# Tuning a helical minibinder against a bacterial DUF2958 protein

The target is a bacterial DUF2958 domain-containing protein: MKLVTKALEKLFAKYPTYSQDGKMYDAVVIAKFFMPWSNFTWYVTEACKLANGDYEFFGYVDGLEGEFGYFTLSELQSLRGRYGLRVERDMYFDCGKTTLAKVLNKNKVAC

The starting binder has 68 residues: QSREEFRARRALRRAKRRIKFAVRQGGGSMSNDDIRRLIEQAIRELQREFPGFGPFLRRAEIELLALL

Predicted starting complex, target first:
Amino acid sequence: MKLVTKALEKLFAKYPTYSQDGKMYDAVVIAKFFMPWSNFTWYVTEACKLANGDYEFFGYVDGLEGEFGYFTLSELQSLRGRYGLRVERDMYFDCGKTTLAKVLNKNKVAC
Amino acid sequence: QSREEFRARRALRRAKRRIKFAVRQGGGSMSNDDIRRLIEQAIRELQREFPGFGPFLRRAEIELLALL
């Protein structure tokens, strides 16, 4: 599955690295990627296209404890599960329309 | 202090990744002195940007230098 579409690239250009710096959970989520073989989910809030065609993302990695961090498109593409499973893009996620806080609150009450 | 702490930790994470990338791209051609200089410069820039986080950033510098 293609993780970054041309439509996503247009949206990513509106949210470069540091464009949402300091917003924390109020940041707009522009993409959602997930491991189909685990609970790991990547919520992207900022993106920078690199010279080699890769992407440097900033966002929230939700799996064990949840943590903000940097990750790249190539790092996501390198992950492998059993039976040839790969990281997938959530095609039903409405990119650019909600905040990280709203996405995380739908699943549980967080302080 | 959660907003400024978030920004400082985020900036440090990015600096660490960029240092690791530079060392990998150097393919062993960077001396330990070159890497030390890169670490010290990055930490000084962060200390200037986040003056309230001096002890935290100094600890991070010590940990990075210990890997040389």
């Amino acid at each position: 599955m293609k993780l970054v579409t041309k439509a996503l690239e247009k949206l990513f250009a509106k949210y470069p690295t540091y464009s949402q710096d300091g917003k924390m959970y109020d940041a707009v989520v522009i993409a959602k990627f997930f491991m189909p073989w685990s609970n790991f989910t990547w919520y992207v809030t900022e993106a920078c296209k690199l010279a080699n065609g890769d992407y440097e993302f900033f966002g929230y990695v939700d799996g064990l404890e949840g943590e903000f961090g940097y990750f790249t498109l190539s790092e996501l593409q390198s992950l492998r599960g059993r039976y040839g499973l790969r990281v997938e893009r959530d095609m039903y996620f409405d990119c650019g329309k909600t905040t990280l806080a709203k996405v995380l609150n739908k699943n549980k009450v967080a302080c | 202090q959660s907003r400024e702490e978030f920004r400082a930790r985020r900036a440090l994470r990015r600096a660490k990744r960029r240092i690791k990338f530079a060392v990998r791209q150097g393919g062993g051609s960077m001396s330990n002195d070159d890497i030390r200089r890169l670490i010290e410069q990055a930490i000084r820039e962060l200390q200037r940007e986040f003056p309230g986080f001096g002890p935290f950033l100094r600890r991070a510098e010590i940990e990075l230098l210990a890997l040389l």

The target site lies across strands carrying aromatic F58, F68 and Y70 and acidic E46 and E56. Loop residues Y18, D21, G22 and M24 and helix residues S74 and E75 border it.

All structures and binding outcomes here are computed, not measured. Each candidate is made from the best design so far, the baseline, and compared with it.

## The binder's first helix and the target's strands

F6Y+R13S+R17L is more likely to bind than the start, by the model, and becomes the baseline. The start has no reliable placement, whereas this candidate lays its first helix on the target. Binder Y6 rests against target M24, F58 and F68, S13 hydrogen-bonds to the Y70 backbone, and L17 covers E56, Y70, F71 and T72. Shortening the arginines may let the helix approach, but no single mutation can take the credit.

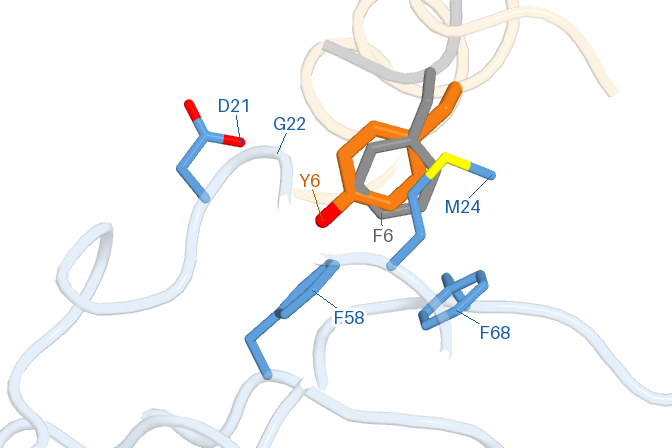
F6Y, with the old side chain in gray, the new one in orange, and target residues including M24, F58 and F68 in blue. Here and below, any dashes link polar atoms that lie close in one sampled model; the text follows the consensus of the predictions, so the two can differ.

R10W+L17N makes binding far less likely in the model. In the baseline, binder R10 lies against target Y18, F58 and Y70, forms salt bridges with D21 and E46, and hydrogen-bonds to Y70. Tryptophan removes that charge while asparagine makes position 17 polar, and either could explain why the pose becomes uncertain.

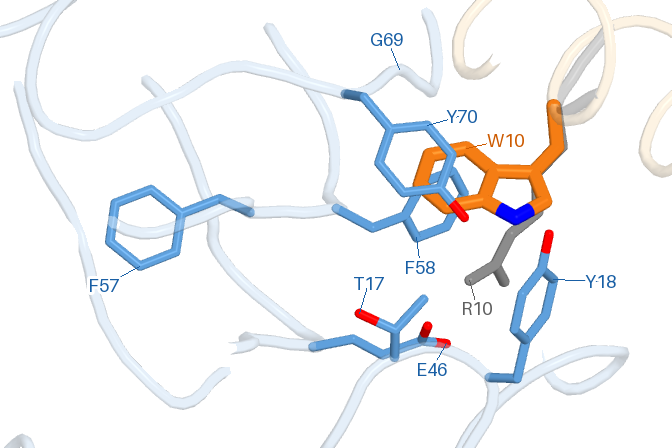
R10W overlaid on the baseline pose, near target Y18, E46, F58 and Y70.

With R10N alone, the model finds the design far less likely to bind and cannot place it reliably. Asparagine can hydrogen-bond, but it is neutral and probably too short to reach past the target's rings to D21 and E46.

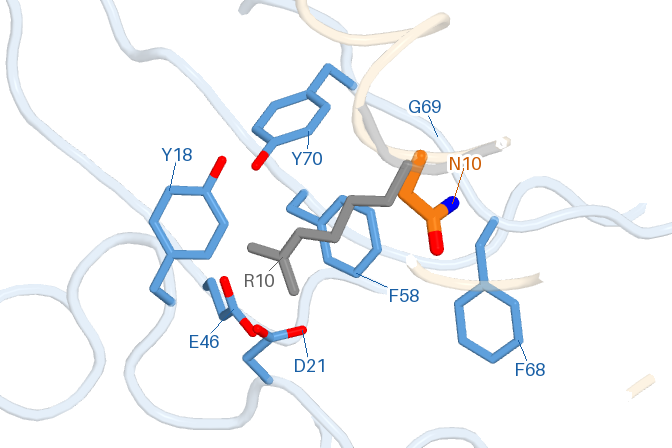
R10N overlaid on the baseline pose, among target Y18, D21, E46 and Y70.

R14I, a helical turn along, is also predicted to be far less likely to bind. Binder R14 touches target Y18 and Y70, hydrogen-bonds to Y18 and pairs with E56. Isoleucine can make neither polar interaction, a plausible reason that no clear pose remains.

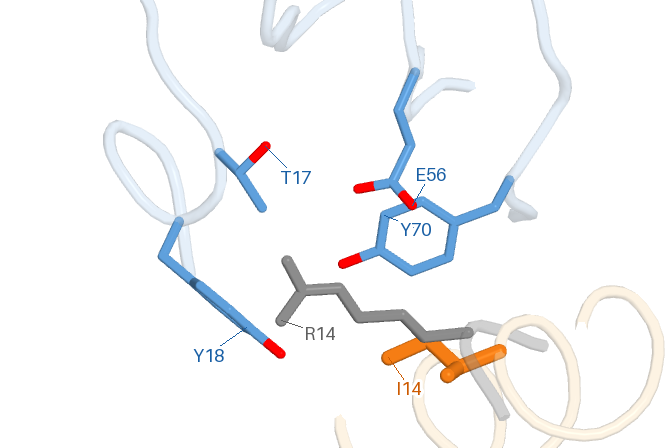
R14I beside target Y18, E56 and Y70.

For Y6L+R10V+Q25H, modelled binding is much less likely, with no dependable pose. The binder gives up its ring against target M24, F58 and F68 along with the R10 salt bridges. Binder Q25 only grazes target N52, so its replacement presumably matters least.

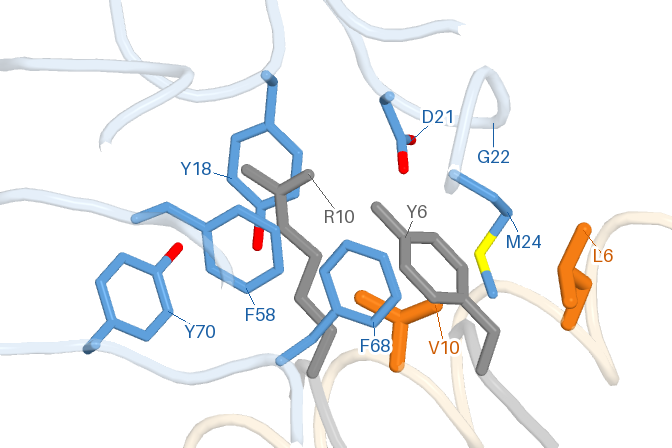
R10V and Y6L with target D21, M24, F58, F68 and Y70.

R7V+R10L comes out far less likely to bind in the prediction. These binder arginines each pair with target D21, and without them the helix has no settled position. Leucine might suit the nearby rings, but it offers the acids nothing.

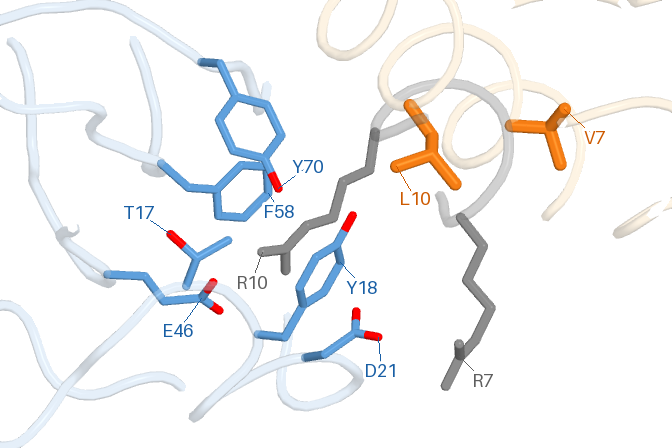
R10L and R7V overlaid on the baseline pose, near target Y18, D21 and E46.

## Along the flanks and center of the helix

R7K+F21H is about as likely to bind as the baseline, by the model, and is not kept. Binder K7 only brushes target D21, where arginine makes a salt bridge. Position 21 shifts from target L50 and N52 to T72, and binder K20 gains a salt bridge with target E75. The gains and losses may cancel.

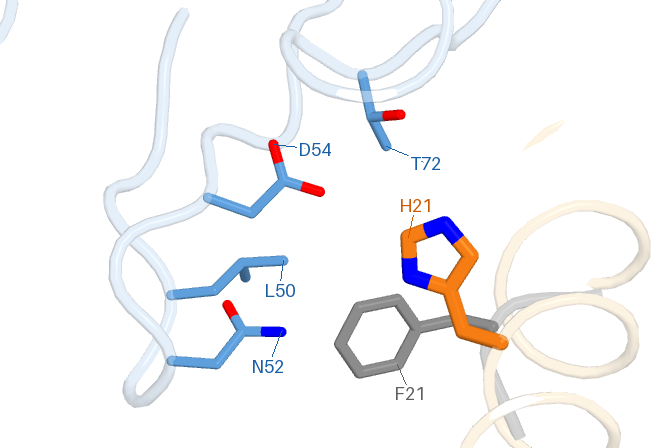
F21H with target L50, N52, D54 and T72.

R10Y+S13Y+L17N leaves the design far less likely to bind and without a firm pose, according to the model. It removes the R10 charge and the nonpolar L17, and puts a large ring where binder S13 meets the target's Y70 backbone. Crowding there is possible, but the effects cannot be separated.

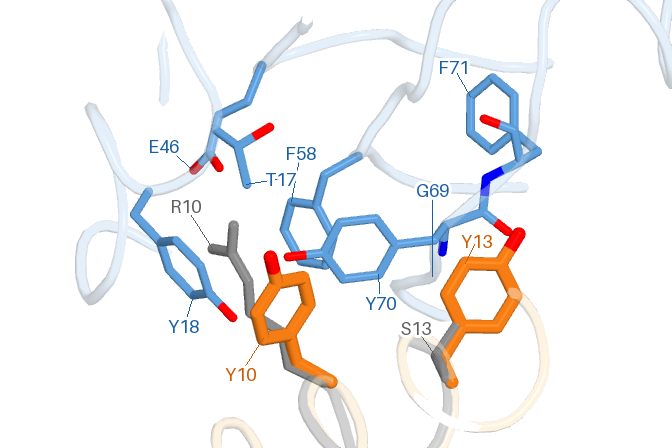
R10Y and S13Y overlaid on the baseline pose, near target Y18, F58, Y70 and F71.

R9Y is much less likely to bind, by the model. Binder R9 makes only glancing contact with target E67, yet the tyrosine variant cannot be placed with confidence. The contacts do not explain so large an effect.

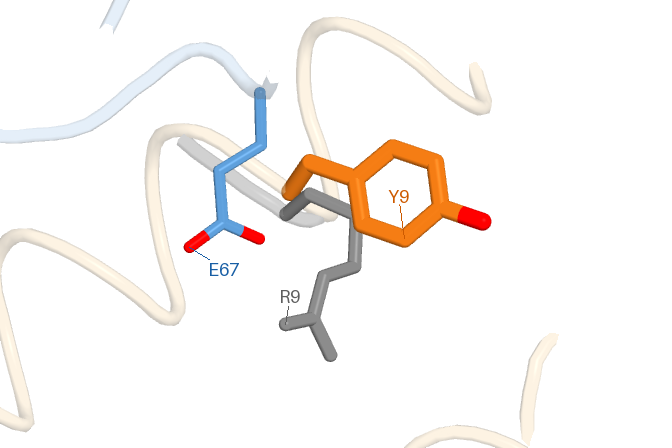
R9Y beside target E67.

R10V on its own makes predicted binding far less likely, again with no trustworthy pose. Valine is short and cannot pair with target D21 or E46. This mutation alone could therefore account for the earlier Y6L+R10V+Q25H result.

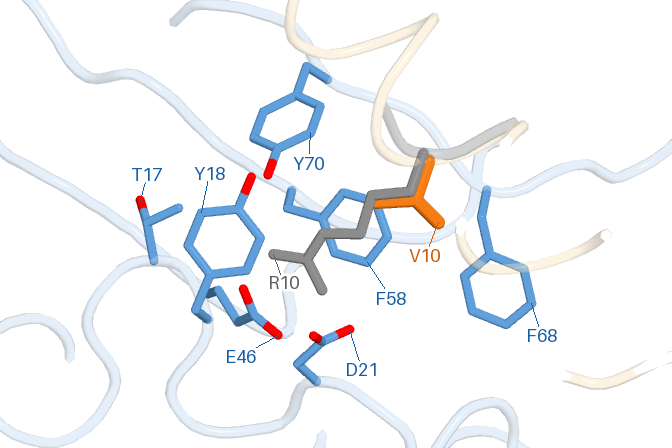
R10V overlaid on the baseline pose, among target Y18, D21, E46 and F58.

K20R is more likely to bind in the model and becomes the baseline. Binder K20, further along the first helix, has no consistent partner, whereas arginine forms a salt bridge with target E75. Its longer reach and broader charged group probably make that pairing easier to hold.

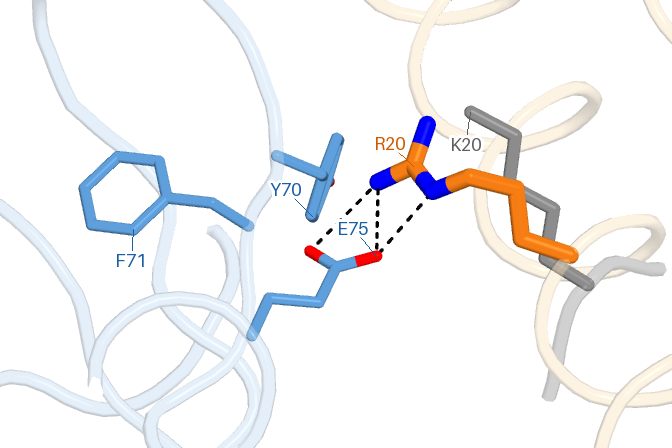
K20R with target Y70, F71 and E75.

## The binder's N-terminus and the neighboring turns

Q1L+R10D is far less likely to bind than this new baseline, by the model, and its placement is unresolved. Binder Q1 has little contact to lose, only skimming target M24. The likelier culprit is D10, which would bring a negative charge toward target D21 and E46.

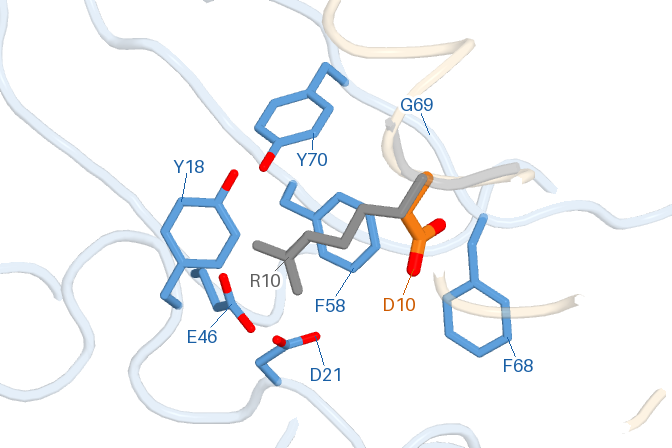
R10D overlaid on the baseline pose, near target D21, E46, F58 and Y70.

With Q1M, the model rates binding more likely, and the mutation is carried forward. This residue in the binder's N-terminal loop trades a faint contact with target M24 for packing against F68. A flexible nonpolar side chain plausibly suits that ring better than an amide does.

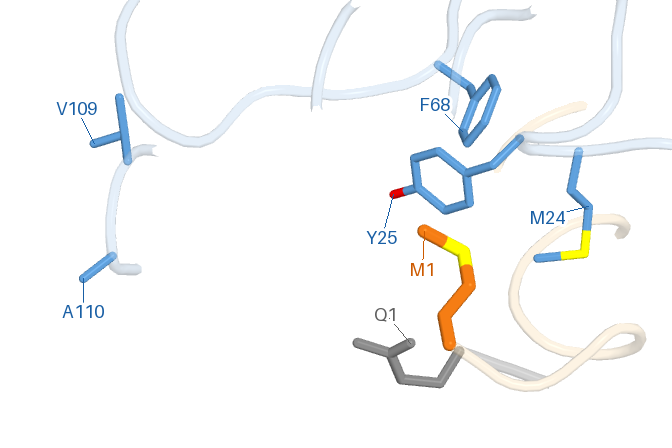
Q1M with target M24, Y25 and F68.

S2R+Y6R+L17N gives a design the model considers far less likely to bind. Binder S2 hardly meets the target, but Y6 covers target M24, F58 and F68, and L17 leans on E56 and Y70. No convincing pose survives even with R10 intact, suggesting that nonpolar packing matters too.

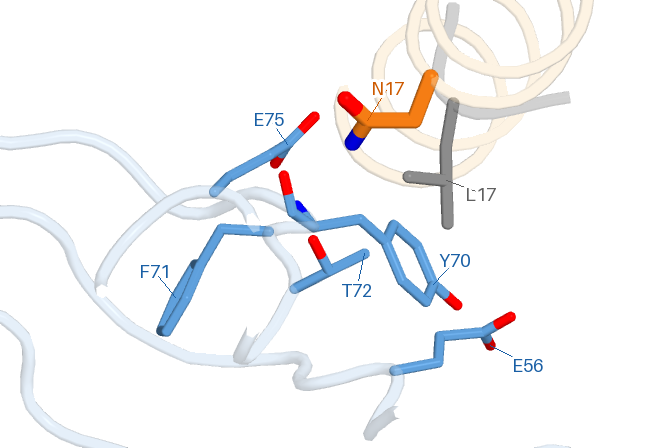
L17N overlaid on the baseline pose, near target E56, Y70 and T72.

M1L+R3Y+R14V is predicted to be far less likely to bind, although it keeps a pose. Binder L1 contacts target M24 and F68, and Y3 swaps a hydrogen bond to the G22 backbone for packing against G22 and M24. Binder V14 still touches target Y70 but loses Y18, the Y70 hydrogen bond and the E56 salt bridge. Given R14I, position 14 is the main suspect.

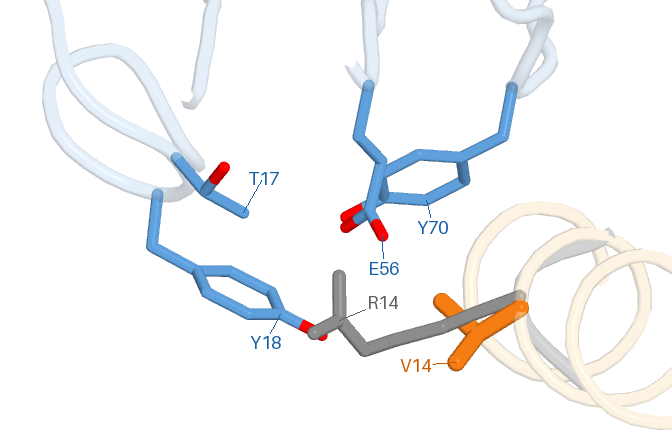
R14V beside target Y18, E56 and Y70.

R3I+R14K is more likely to bind, by the model, and both mutations join the baseline. Binder I3 gives up the hydrogen bond to target G22 and nestles against G22 and M24. Binder K14 loses arginine's hydrogen bonds and its contact with target Y18, but keeps the E56 salt bridge and Y70 packing. Compared with isoleucine and valine, this points to charge as the requirement at 14, though either mutation could supply the gain.

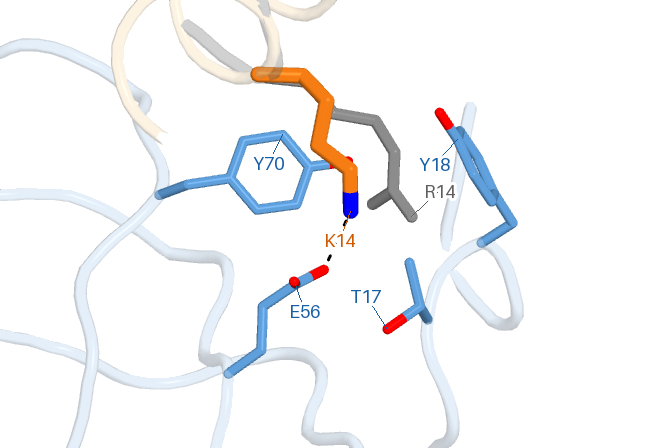
R14K beside target Y18, E56 and Y70.

After S2I+I3N, computed binding is far less likely. Neither new residue holds a lasting contact, so the I3 packing against target G22 and M24 is gone. Binder M1 also leaves target M24 and F68, and F21 leaves T72, while Y6 picks up G22. The N-terminus appears to lose its grip, perhaps because asparagine fits this patch poorly.

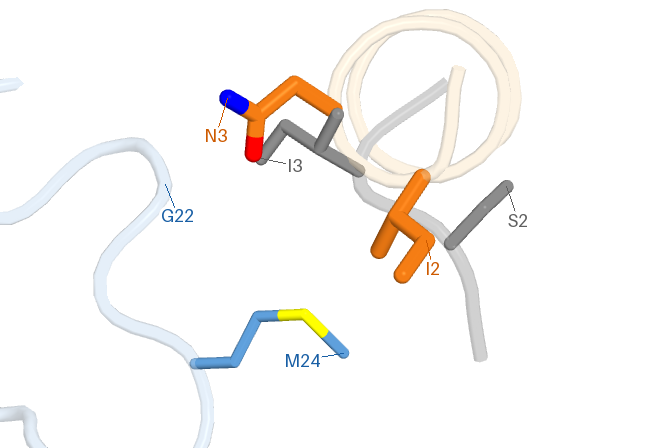
I3N and S2I with target G22 and M24.

## From the aromatic patch toward the target's helix

Y6Q+R10P is much less likely to bind in the model, which finds no reliable arrangement. The binder loses the Y6 ring against target M24, F58 and F68, plus the R10 links to D21 and E46. Proline may also distort the helix, since it lacks a backbone hydrogen-bond donor.

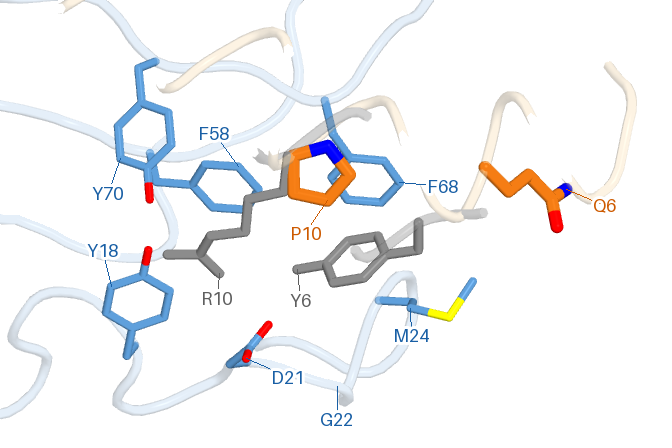
R10P and Y6Q overlaid on the baseline pose, near target D21, M24, F58 and F68.

R18D+F21L+G26S makes the design more likely to bind, by the model, and is kept. Binder D18 replaces an unengaged arginine and sits near the like-charged target E56, L21 touches target T72 more lightly than phenylalanine does, and position 26 still has no regular partner. These contacts do not explain the gain. Elsewhere, binder L17 gains target T72, R24 exchanges a salt bridge with E75 for a hydrogen bond to S74, and M1 loses M24, so the helix may sit a little differently.

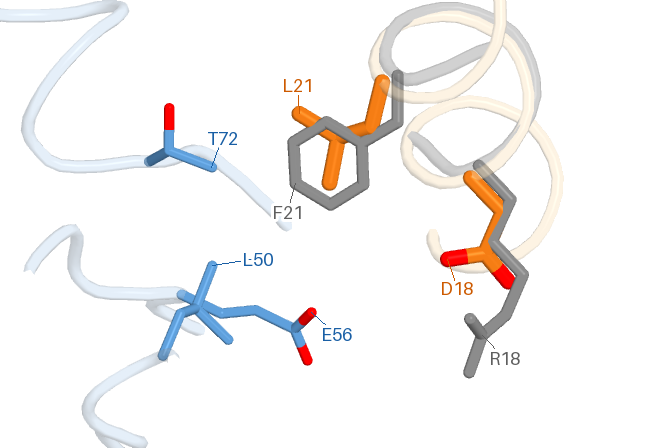
F21L and R18D with target L50, E56 and T72.

## The whole interface

The best design carries Q1M+R3I+F6Y+R13S+R14K+R17L+R18D+K20R+F21L+G26S. By the model, it is far more likely to bind than the start, and its interface is confidently predicted.

Its sequence is: MSIEEYRARRALSKAKLDIRLAVRQSGGSMSNDDIRRLIEQAIRELQREFPGFGPFLRRAEIELLALL

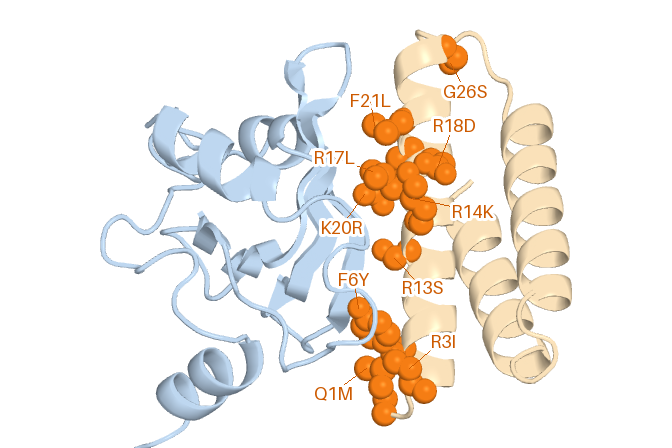
The final complex, with the target in pale blue, the binder in pale orange, and side chains that differ from the start as orange spheres.

The predictions favor a helix that covers the target's aromatic residues while reaching its acids with long, positive side chains. The clearest case is arginine at binder position 10, against target Y18, F58 and Y70 and paired with D21 and E46. They also favor lysine or arginine at 14 for target E56, and arginine at 20 for E75. Binder R7 and R24 add contacts to target D21 and S74.

For packing, the favored binder residues are M1, I3 and Y6 over the target patch of G22, M24, F58 and F68, and L17 over Y70 and T72, with a small S13 hydrogen-bonding to the Y70 backbone. Of these, only M1 is tested alone.

The predictions argue against replacing R10, putting an uncharged branched residue at 14, or introducing tyrosine at 9. With less certainty, because those mutations come in combinations, they also disfavor asparagine at 3 or 17, a large ring at 13, and loss of the aromatic ring at 6.